# Nanobody design against a bacterial plasmid stabilization protein

The target was a bacterial plasmid stabilization protein, or possibly one domain of it. The site lay across its helices and neighboring strands near the N-terminus, a surface of mixed hydrophobic and polar side chains.

Target sequence: MKAVVFQEDAETEMLEAAAYYEAQQDDLGRRFLAAVQDAINRILLNPSLYPVVEFDVQRCLTKIFPFGVLFRNRPDKIEVIAVMHLHRDPNYWQERRG

Starting nanobody (VHH) sequence: QVQLVESGGGLVQPGGSLRLSCAASGFTFKILAMNWVRQPPGKGLEWVSAINELGDETYYADSVEGRFTIIRDNDKKMVYLQMTSLKTEDTAVYYCARVRILIGPPDADYIKPEGQGTQVTVSS

Backbone model:
Amino acid sequence: MKAVVFQEDAETEMLEAAAYYEAQQDDLGRRFLAAVQDAINRILLNPSLYPVVEFDVQRCLTKIFPFGVLFRNRPDKIEVIAVMHLHRDPNYWQERRG
Amino acid sequence: QVQLVESGGGLVQPGGSLRLSCAASGFTFKILAMNWVRQPPGKGLEWVSAINELGDETYYADSVEGRFTIIRDNDKKMVYLQMTSLKTEDTAVYYCARVRILIGPPDADYIKPEGQGTQVTVSS
Repeated sequence: MKAVVFQEDAETEMLEAAAYYEAQQDDLGRRFLAAVQDAINRILLNPSLYPVVEFDVQRCLTKIFPFGVLFRNRPDKIEVIAVMHLHRDPNYWQERRG
Repeated sequence: QVQLVESGGGLVQPGGSLRLSCAASGFTFKILAMNWVRQPPGKGLEWVSAINELGDETYYADSVEGRFTIIRDNDKKMVYLQMTSLKTEDTAVYYCARVRILIGPPDADYIKPEGQGTQVTVSS
């Protein structure tokens, strides 16, 4: 099984979204994180299923929550570069490619 | 401000036991999985154990399975590592770390310890 690695900015925004949801309703932040984990499990099962959104970056949508997991499929790991709310500017993560 | 404070380390003989503690503050502790990682002398980080947010699923590196037990207390915002049957190769600085996702053994090189760690030394 490939390792999964989060870029620091991707980790931060995911944890902030989880905290936001948990503040709205008890257990909702946990359910958000479970949805992100489900998306990552689907990526690990077959990363080639997911559309390329730019260059070498692909996106897998979470179920229920309006988020996309932006990732690169490296030979030895899945690198998560964003956990993006779908209503954000789709290009805000481009600085993270470097 | 995120803080993780490790404690409970010390000097023990092979075969001995220790219980490490990790006090968490500054983030929503109860919704996050947590890790223990360690850094042996002169080596990089090595993943040790993980526990999910509810505390009902636990994971261990092969080298510690059966000897170490990870436990959490969400009311006190604490994570513990109960270590038994300690060996000299368990000598390391031990850190707890947040895990957003439990997906097999994490790449310890990408886990960033946020606390100072606690030294465990197993020696005759």

All structures and outcomes here came from structure prediction, and none was measured experimentally. Residues are numbered sequentially along each chain, without an antibody numbering scheme. Every edit was made to the binder, and each design was built from and compared with the baseline, the best design up to that point.

## 1. R98V and I103M

R98V replaced a charged side chain with a small hydrophobic one, and I103M swapped a branched side chain for a flexible one. The starting nanobody had no reliable placement on the target, so the old contacts were unknown. The pair was computed to be unfavorable and was dropped. This design could not be placed either, leaving the loss unexplained.

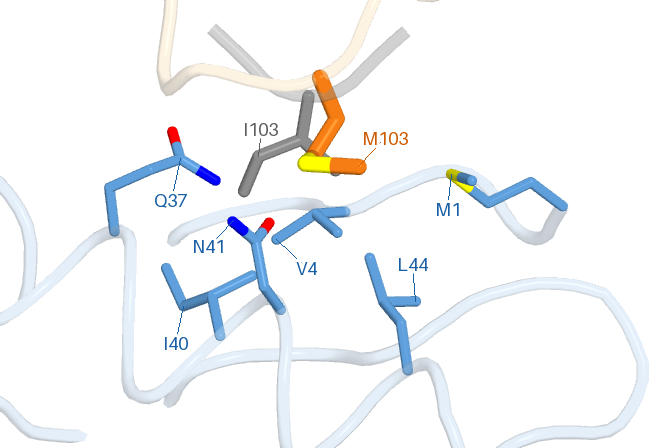
Binder edit I103M near target V4, Q37, I40 and L44, with the old side chain gray, the new one orange and target residues blue. In every panel, a dashed line is a polar contact in that particular model; a bond that most other predictions lack is treated as absent in the text.

## 2. L102F and I103N

L102F introduced an aromatic ring and I103N a polar amide, again at positions with no assignable contacts. Predicted affinity increased, and this design became the baseline. The binder now had a defined position, with the backbone of F102 hydrogen bonded to target Q37, while N103 made no consistent contact. Either edit could have helped the loop settle.

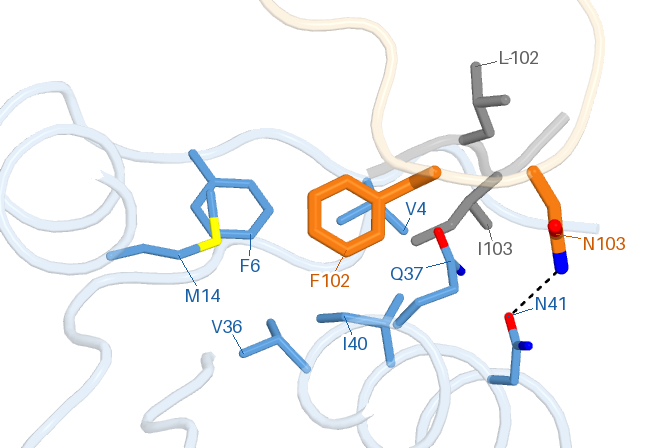
L102F and I103N beside target V4, F6, Q37 and I40.

## 3. R98S and Y110P

R98S shortened an arginine that only grazed target L15, and Y110P replaced a tyrosine with no regular target partner. The result was a large predicted loss, and neither edit was kept. The binder no longer had a dependable position. Since so little direct contact was at stake, the edits may have disturbed the shape of the long binding loop, for example through proline's restricted backbone.

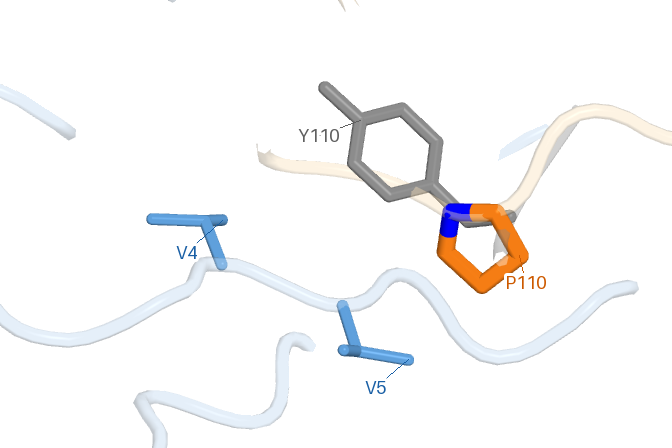
Y110P, overlaid on the baseline pose, near target V4 and V5.

## 4. I31N and E53F

I31N put an amide where isoleucine had nestled among target A18, E22, G29, R30 and L33. E53F replaced a glutamate lying against target R30. Together they were predicted to destabilize the complex strongly, so the baseline stood. No clear binding arrangement emerged. Burying a polar group and removing a negative charge beside arginine were both plausible costs.

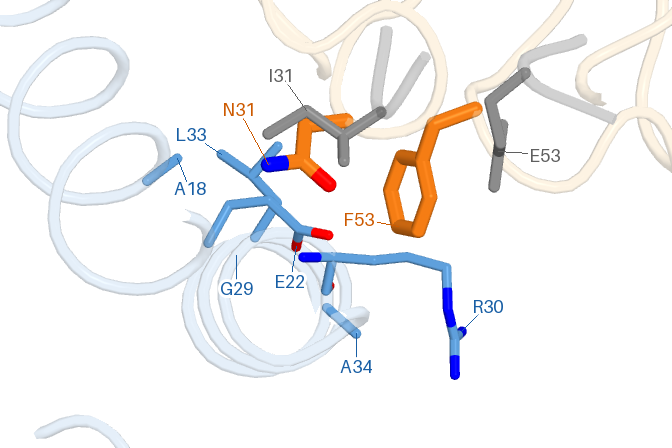
I31N and E53F with target A18, E22, R30 and L33.

## 5. T28I and E57K

T28I replaced a threonine touching target E22, and E57K reversed the charge of a residue with no persistent target contact. This brought a predicted gain, and both edits were carried forward. Binder I28 reached target A19 as well as E22, although binder K30 stopped packing against E22 and K57 found no partner. Added hydrophobic contact with the helix was a likely contributor, but a longer-range charge effect could not be excluded.

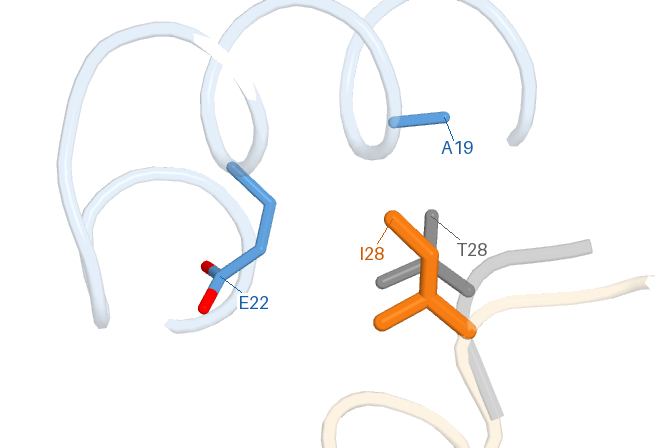
T28I next to target A19 and E22.

## 6. E53K and D107G

E53K reversed the charge resting against target R30, while D107G removed a side chain that did not consistently meet the target. Predicted affinity decreased sharply, and the edits were discarded. The binder's placement became uncertain. Lysine may have been repelled by target R30, and glycine may have loosened the long loop.

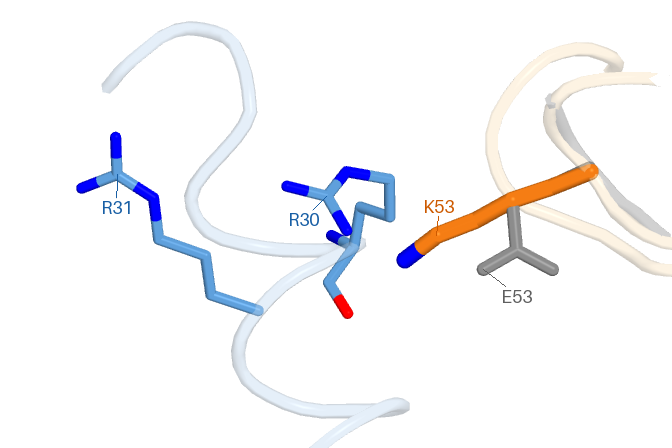
E53K, superimposed on the baseline pose, near target R30 and R31.

## 7. I28V and N103M

I28V trimmed the side chain touching target A19 and E22. N103M replaced an asparagine that, in this baseline, lay against target L44. Predicted affinity was essentially unchanged, and the baseline was retained. V28 kept both partners, M103 touched target N41 instead of L44, and binder K30 regained its packing against target E22. Both positions seemed tolerant, although opposing effects could have canceled.

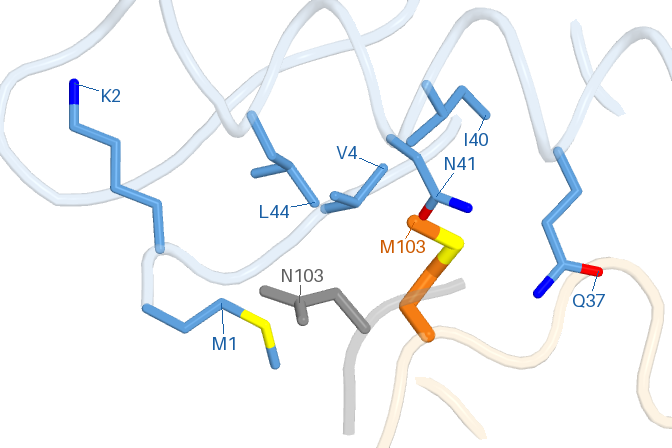
N103M among target K2, V4, N41 and L44.

## 8. L32G and F102Y

L32G removed the side chain contacting target L15. F102Y added a hydroxyl to a ring that then sat against target V4, F6 and I40, with its backbone bonded to Q37. The combination was computed to be highly unfavorable and was set aside. It gave no trustworthy pose. Lost leucine packing or a hydroxyl forced into nonpolar surroundings could each have been responsible.

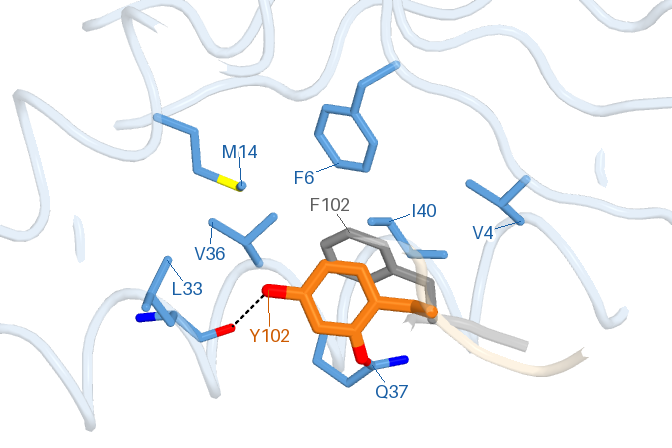
F102Y with target V4, F6, Q37 and I40.

## 9. I28M and I31R

I28M lengthened the residue on target A19 and E22, and I31R replaced the isoleucine surrounded by target A18, E22, G29, R30 and L33. A large predicted loss followed, leaving the baseline in place. New contacts could not be assigned with confidence. Arginine was probably too long and too charged for a snug site beside target R30, though methionine may have contributed.

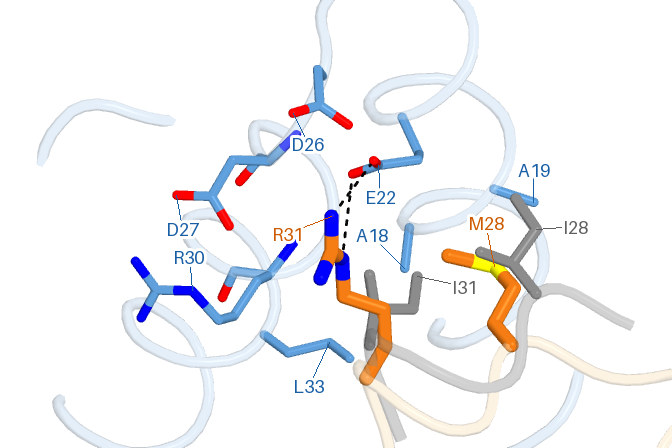
I28M and I31R near target A18, A19, E22, R30 and L33.

## 10. I31A and F102L

I31A cut back the side chain between target A18, E22, G29, R30 and L33. F102L removed the ring against target V4, F6 and I40, at the residue whose backbone bonded to Q37. Predicted affinity decreased steeply, and neither edit was adopted. The binder had no settled position. Both replacements were hydrophobic, which suggested that size and shape mattered for at least one of them.

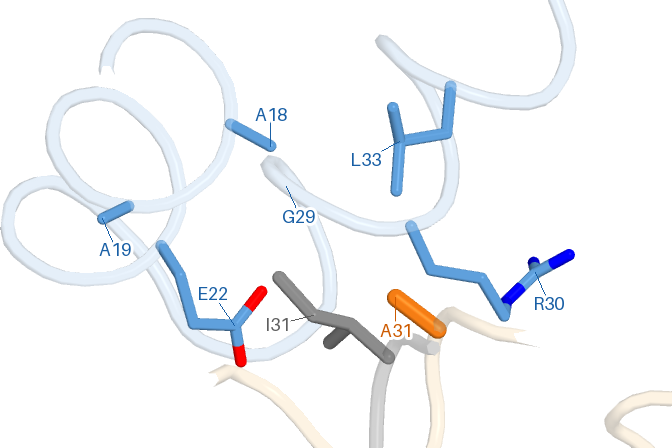
I31A facing target A18, E22, G29, R30 and L33.

## 11. G104L

G104L added a side chain to a loop position that had no sustained target contact. The edit was predicted to stabilize the complex and entered the baseline. L104 also lacked a steady partner, but binder R100 gained packing and a salt bridge with target E11. The benefit therefore appeared indirect, perhaps because replacing a flexible glycine narrowed the range of loop shapes.

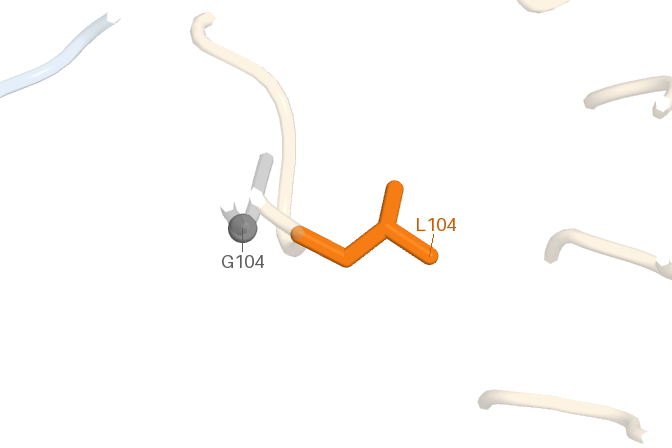
G104L on the binder, with no target residue near enough to be drawn.

## 12. A33G and R100L

A33G removed a methyl group with no regular target contact. R100L replaced the arginine that lay along target E11, M14 and L15 and formed the salt bridge to E11. Predicted affinity increased greatly, making this the new baseline.

L100 kept those three neighbors and added target F6, while giving up the salt bridge. Binder G33 still had no partner, and binder I101 lost contact with target M14. This largely nonpolar patch probably suited leucine better than a charge that is costly to shield from water, although this design alone could not separate the edits.

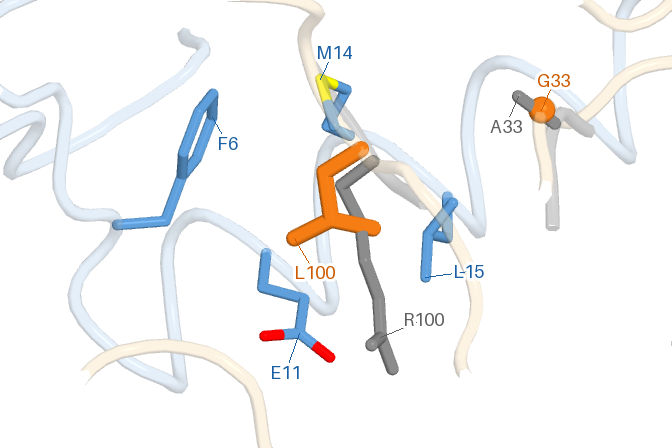
A33G and R100L with target F6, E11, M14 and L15.

## 13. I101Y and F102T

I101Y enlarged the residue seated against target F6, V36, Q37 and I40. F102T replaced a phenylalanine whose only contact by then was its backbone hydrogen bond to target Q37. The pair was computed to be unfavorable and was not kept. Y101 touched only target V4 and Q37, T102 packed against and hydrogen bonded to Q37, and binder N103 lost its packing on V4. Withdrawal from target F6, V36 and I40 likely outweighed the new contacts.

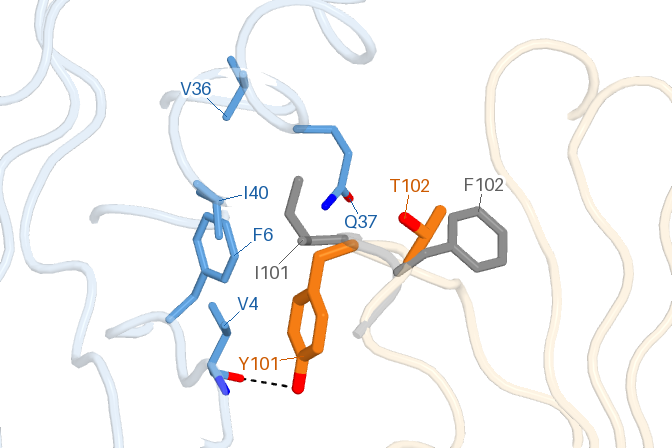
I101Y and F102T beside target V4, F6, V36, Q37 and I40.

## 14. L100R

L100R restored arginine where leucine had touched target F6, E11, M14 and L15. Predicted affinity decreased, so leucine stayed. R100 recovered the salt bridge and packed against E11, but lost the three hydrophobic partners. This single edit showed that leucine was favored here with binder G33 present, probably because nonpolar packing was worth more than the charge pair.

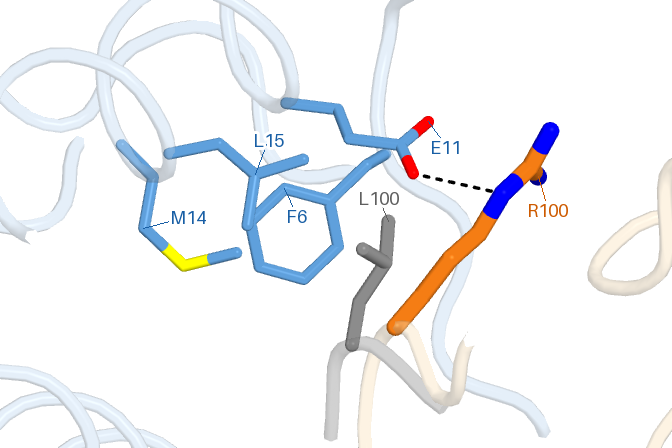
L100R near target F6, E11, M14 and L15.

## 15. I31D and L32F

I31D placed an acid where isoleucine had met target A18, E22, R30 and L33, and L32F enlarged the residue on target L15. These edits were predicted to destabilize the complex severely and were dropped. The binder could not be positioned reliably. Burying aspartate near target E22 was a likely penalty, and phenylalanine may also have crowded the helix.

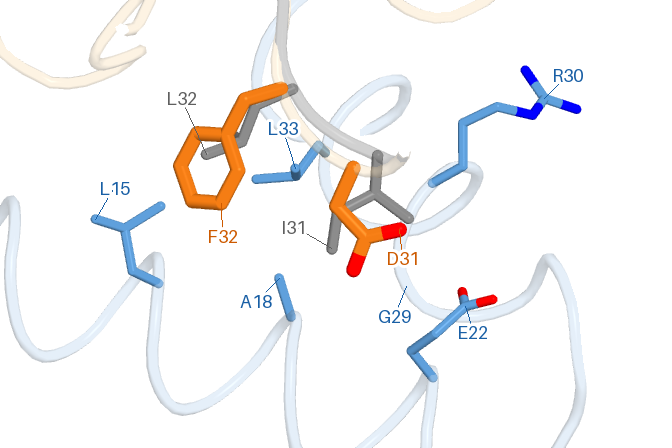
I31D and L32F, laid onto the baseline pose, with target L15, A18, E22 and L33.

## 16. I31T and I101L

I31T put a smaller, more polar residue at the contact with target A18, E22, R30 and L33. I101L shifted the branch point of the side chain on target F6, V36, Q37 and I40. The predicted loss was large, and the baseline held. T31 retained only E22, L101 merely brushed Q37, and binder L100 lost F6. Even these modest changes appeared to undo the close fit of both hydrophobic patches, though their separate costs were unknown.

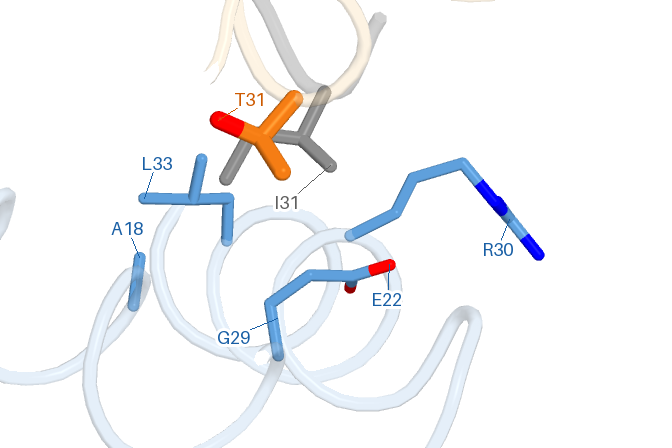
I31T among target A18, E22, R30 and L33.

## 17. I101F and F102L

I101F introduced a ring where isoleucine had contacted target F6, V36, Q37 and I40. F102L changed the residue whose backbone bonded to target Q37. The design was computed to be unfavorable and went no further. F101 kept Q37 and I40 but exchanged F6 and V36 for target V4 and L44. L102 preserved the backbone bond, while binder N103 lost contact with V4. The ring may have been too bulky for the space isoleucine had filled.

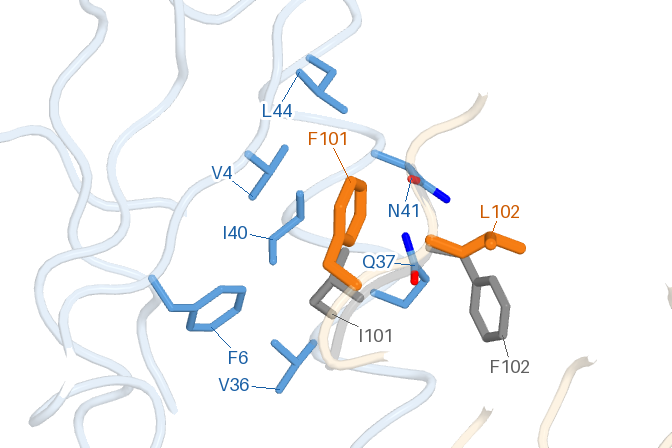
I101F and F102L with target V4, F6, Q37, I40 and L44.

## 18. F102H

F102H substituted a smaller, polar ring at a residue that touched only target Q37, through its backbone. Predicted affinity decreased, and phenylalanine was retained. H102 kept the hydrogen bond, but binder L100 lost target F6, and binder N103 switched its hydrogen bond from the backbone of target K2 to that of V4. Phenylalanine may thus have helped to position its neighbors.

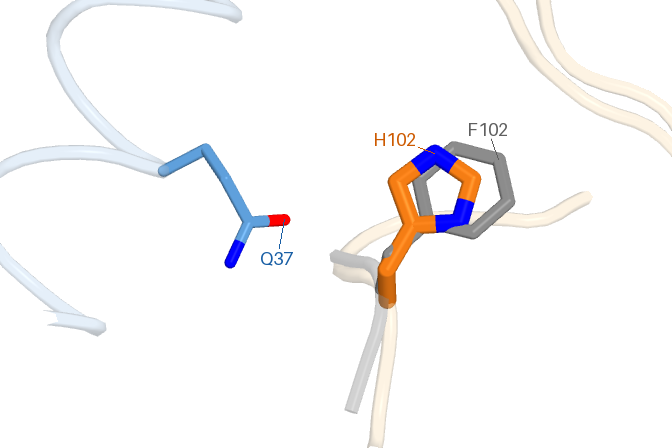
F102H beside target Q37.

## The best design and what the target favored

Design 12 was the best overall, with a large predicted gain over the start. It carried T28I, A33G, E57K, R100L, L102F, I103N and G104L, and its interface was modeled with confidence.

Final nanobody sequence: QVQLVESGGGLVQPGGSLRLSCAASGFIFKILGMNWVRQPPGKGLEWVSAINELGDKTYYADSVEGRFTIIRDNDKKMVYLQMTSLKTEDTAVYYCARVLIFNLPPDADYIKPEGQGTQVTVSS

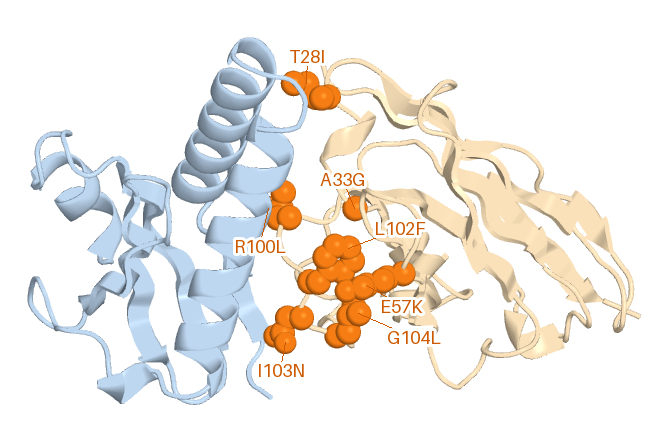
The final complex, with the target pale blue, the binder pale orange and side chains that differ from the start as orange spheres.

The predictions favored closely fitting aliphatic side chains at the center of the interface. Binder I31 sat among target A18, E22, R30 and L33, and binder L32 met target L15. In the long loop, L100 covered target F6, E11, M14 and L15, while I101 covered F6, V36, Q37 and I40. Phenylalanine was preferred at binder position 102, even though its final contact was a backbone hydrogen bond to target Q37.

Around this core, the favored design paired complementary charges: binder K30 with target E22 and D26, and binder E53 with target R30, which binder L54 also touched. At binder position 28, isoleucine or valine reached target A19 and E22. Along the target's N-terminal segment, binder N103 bonded to the backbone of K2 and touched V4, and binder Y110 rested on A3 and V5.

The clearest things to avoid, from single edits, were arginine at binder position 100, histidine at 102 and a return to glycine at 104. The predictions also disfavored every design that replaced binder I31, L32, E53 or I101, and the one that changed R98 and Y110, although that evidence came from paired edits. Overall, they favored keeping the shape of the hydrophobic core intact and placing matched charges at its rim.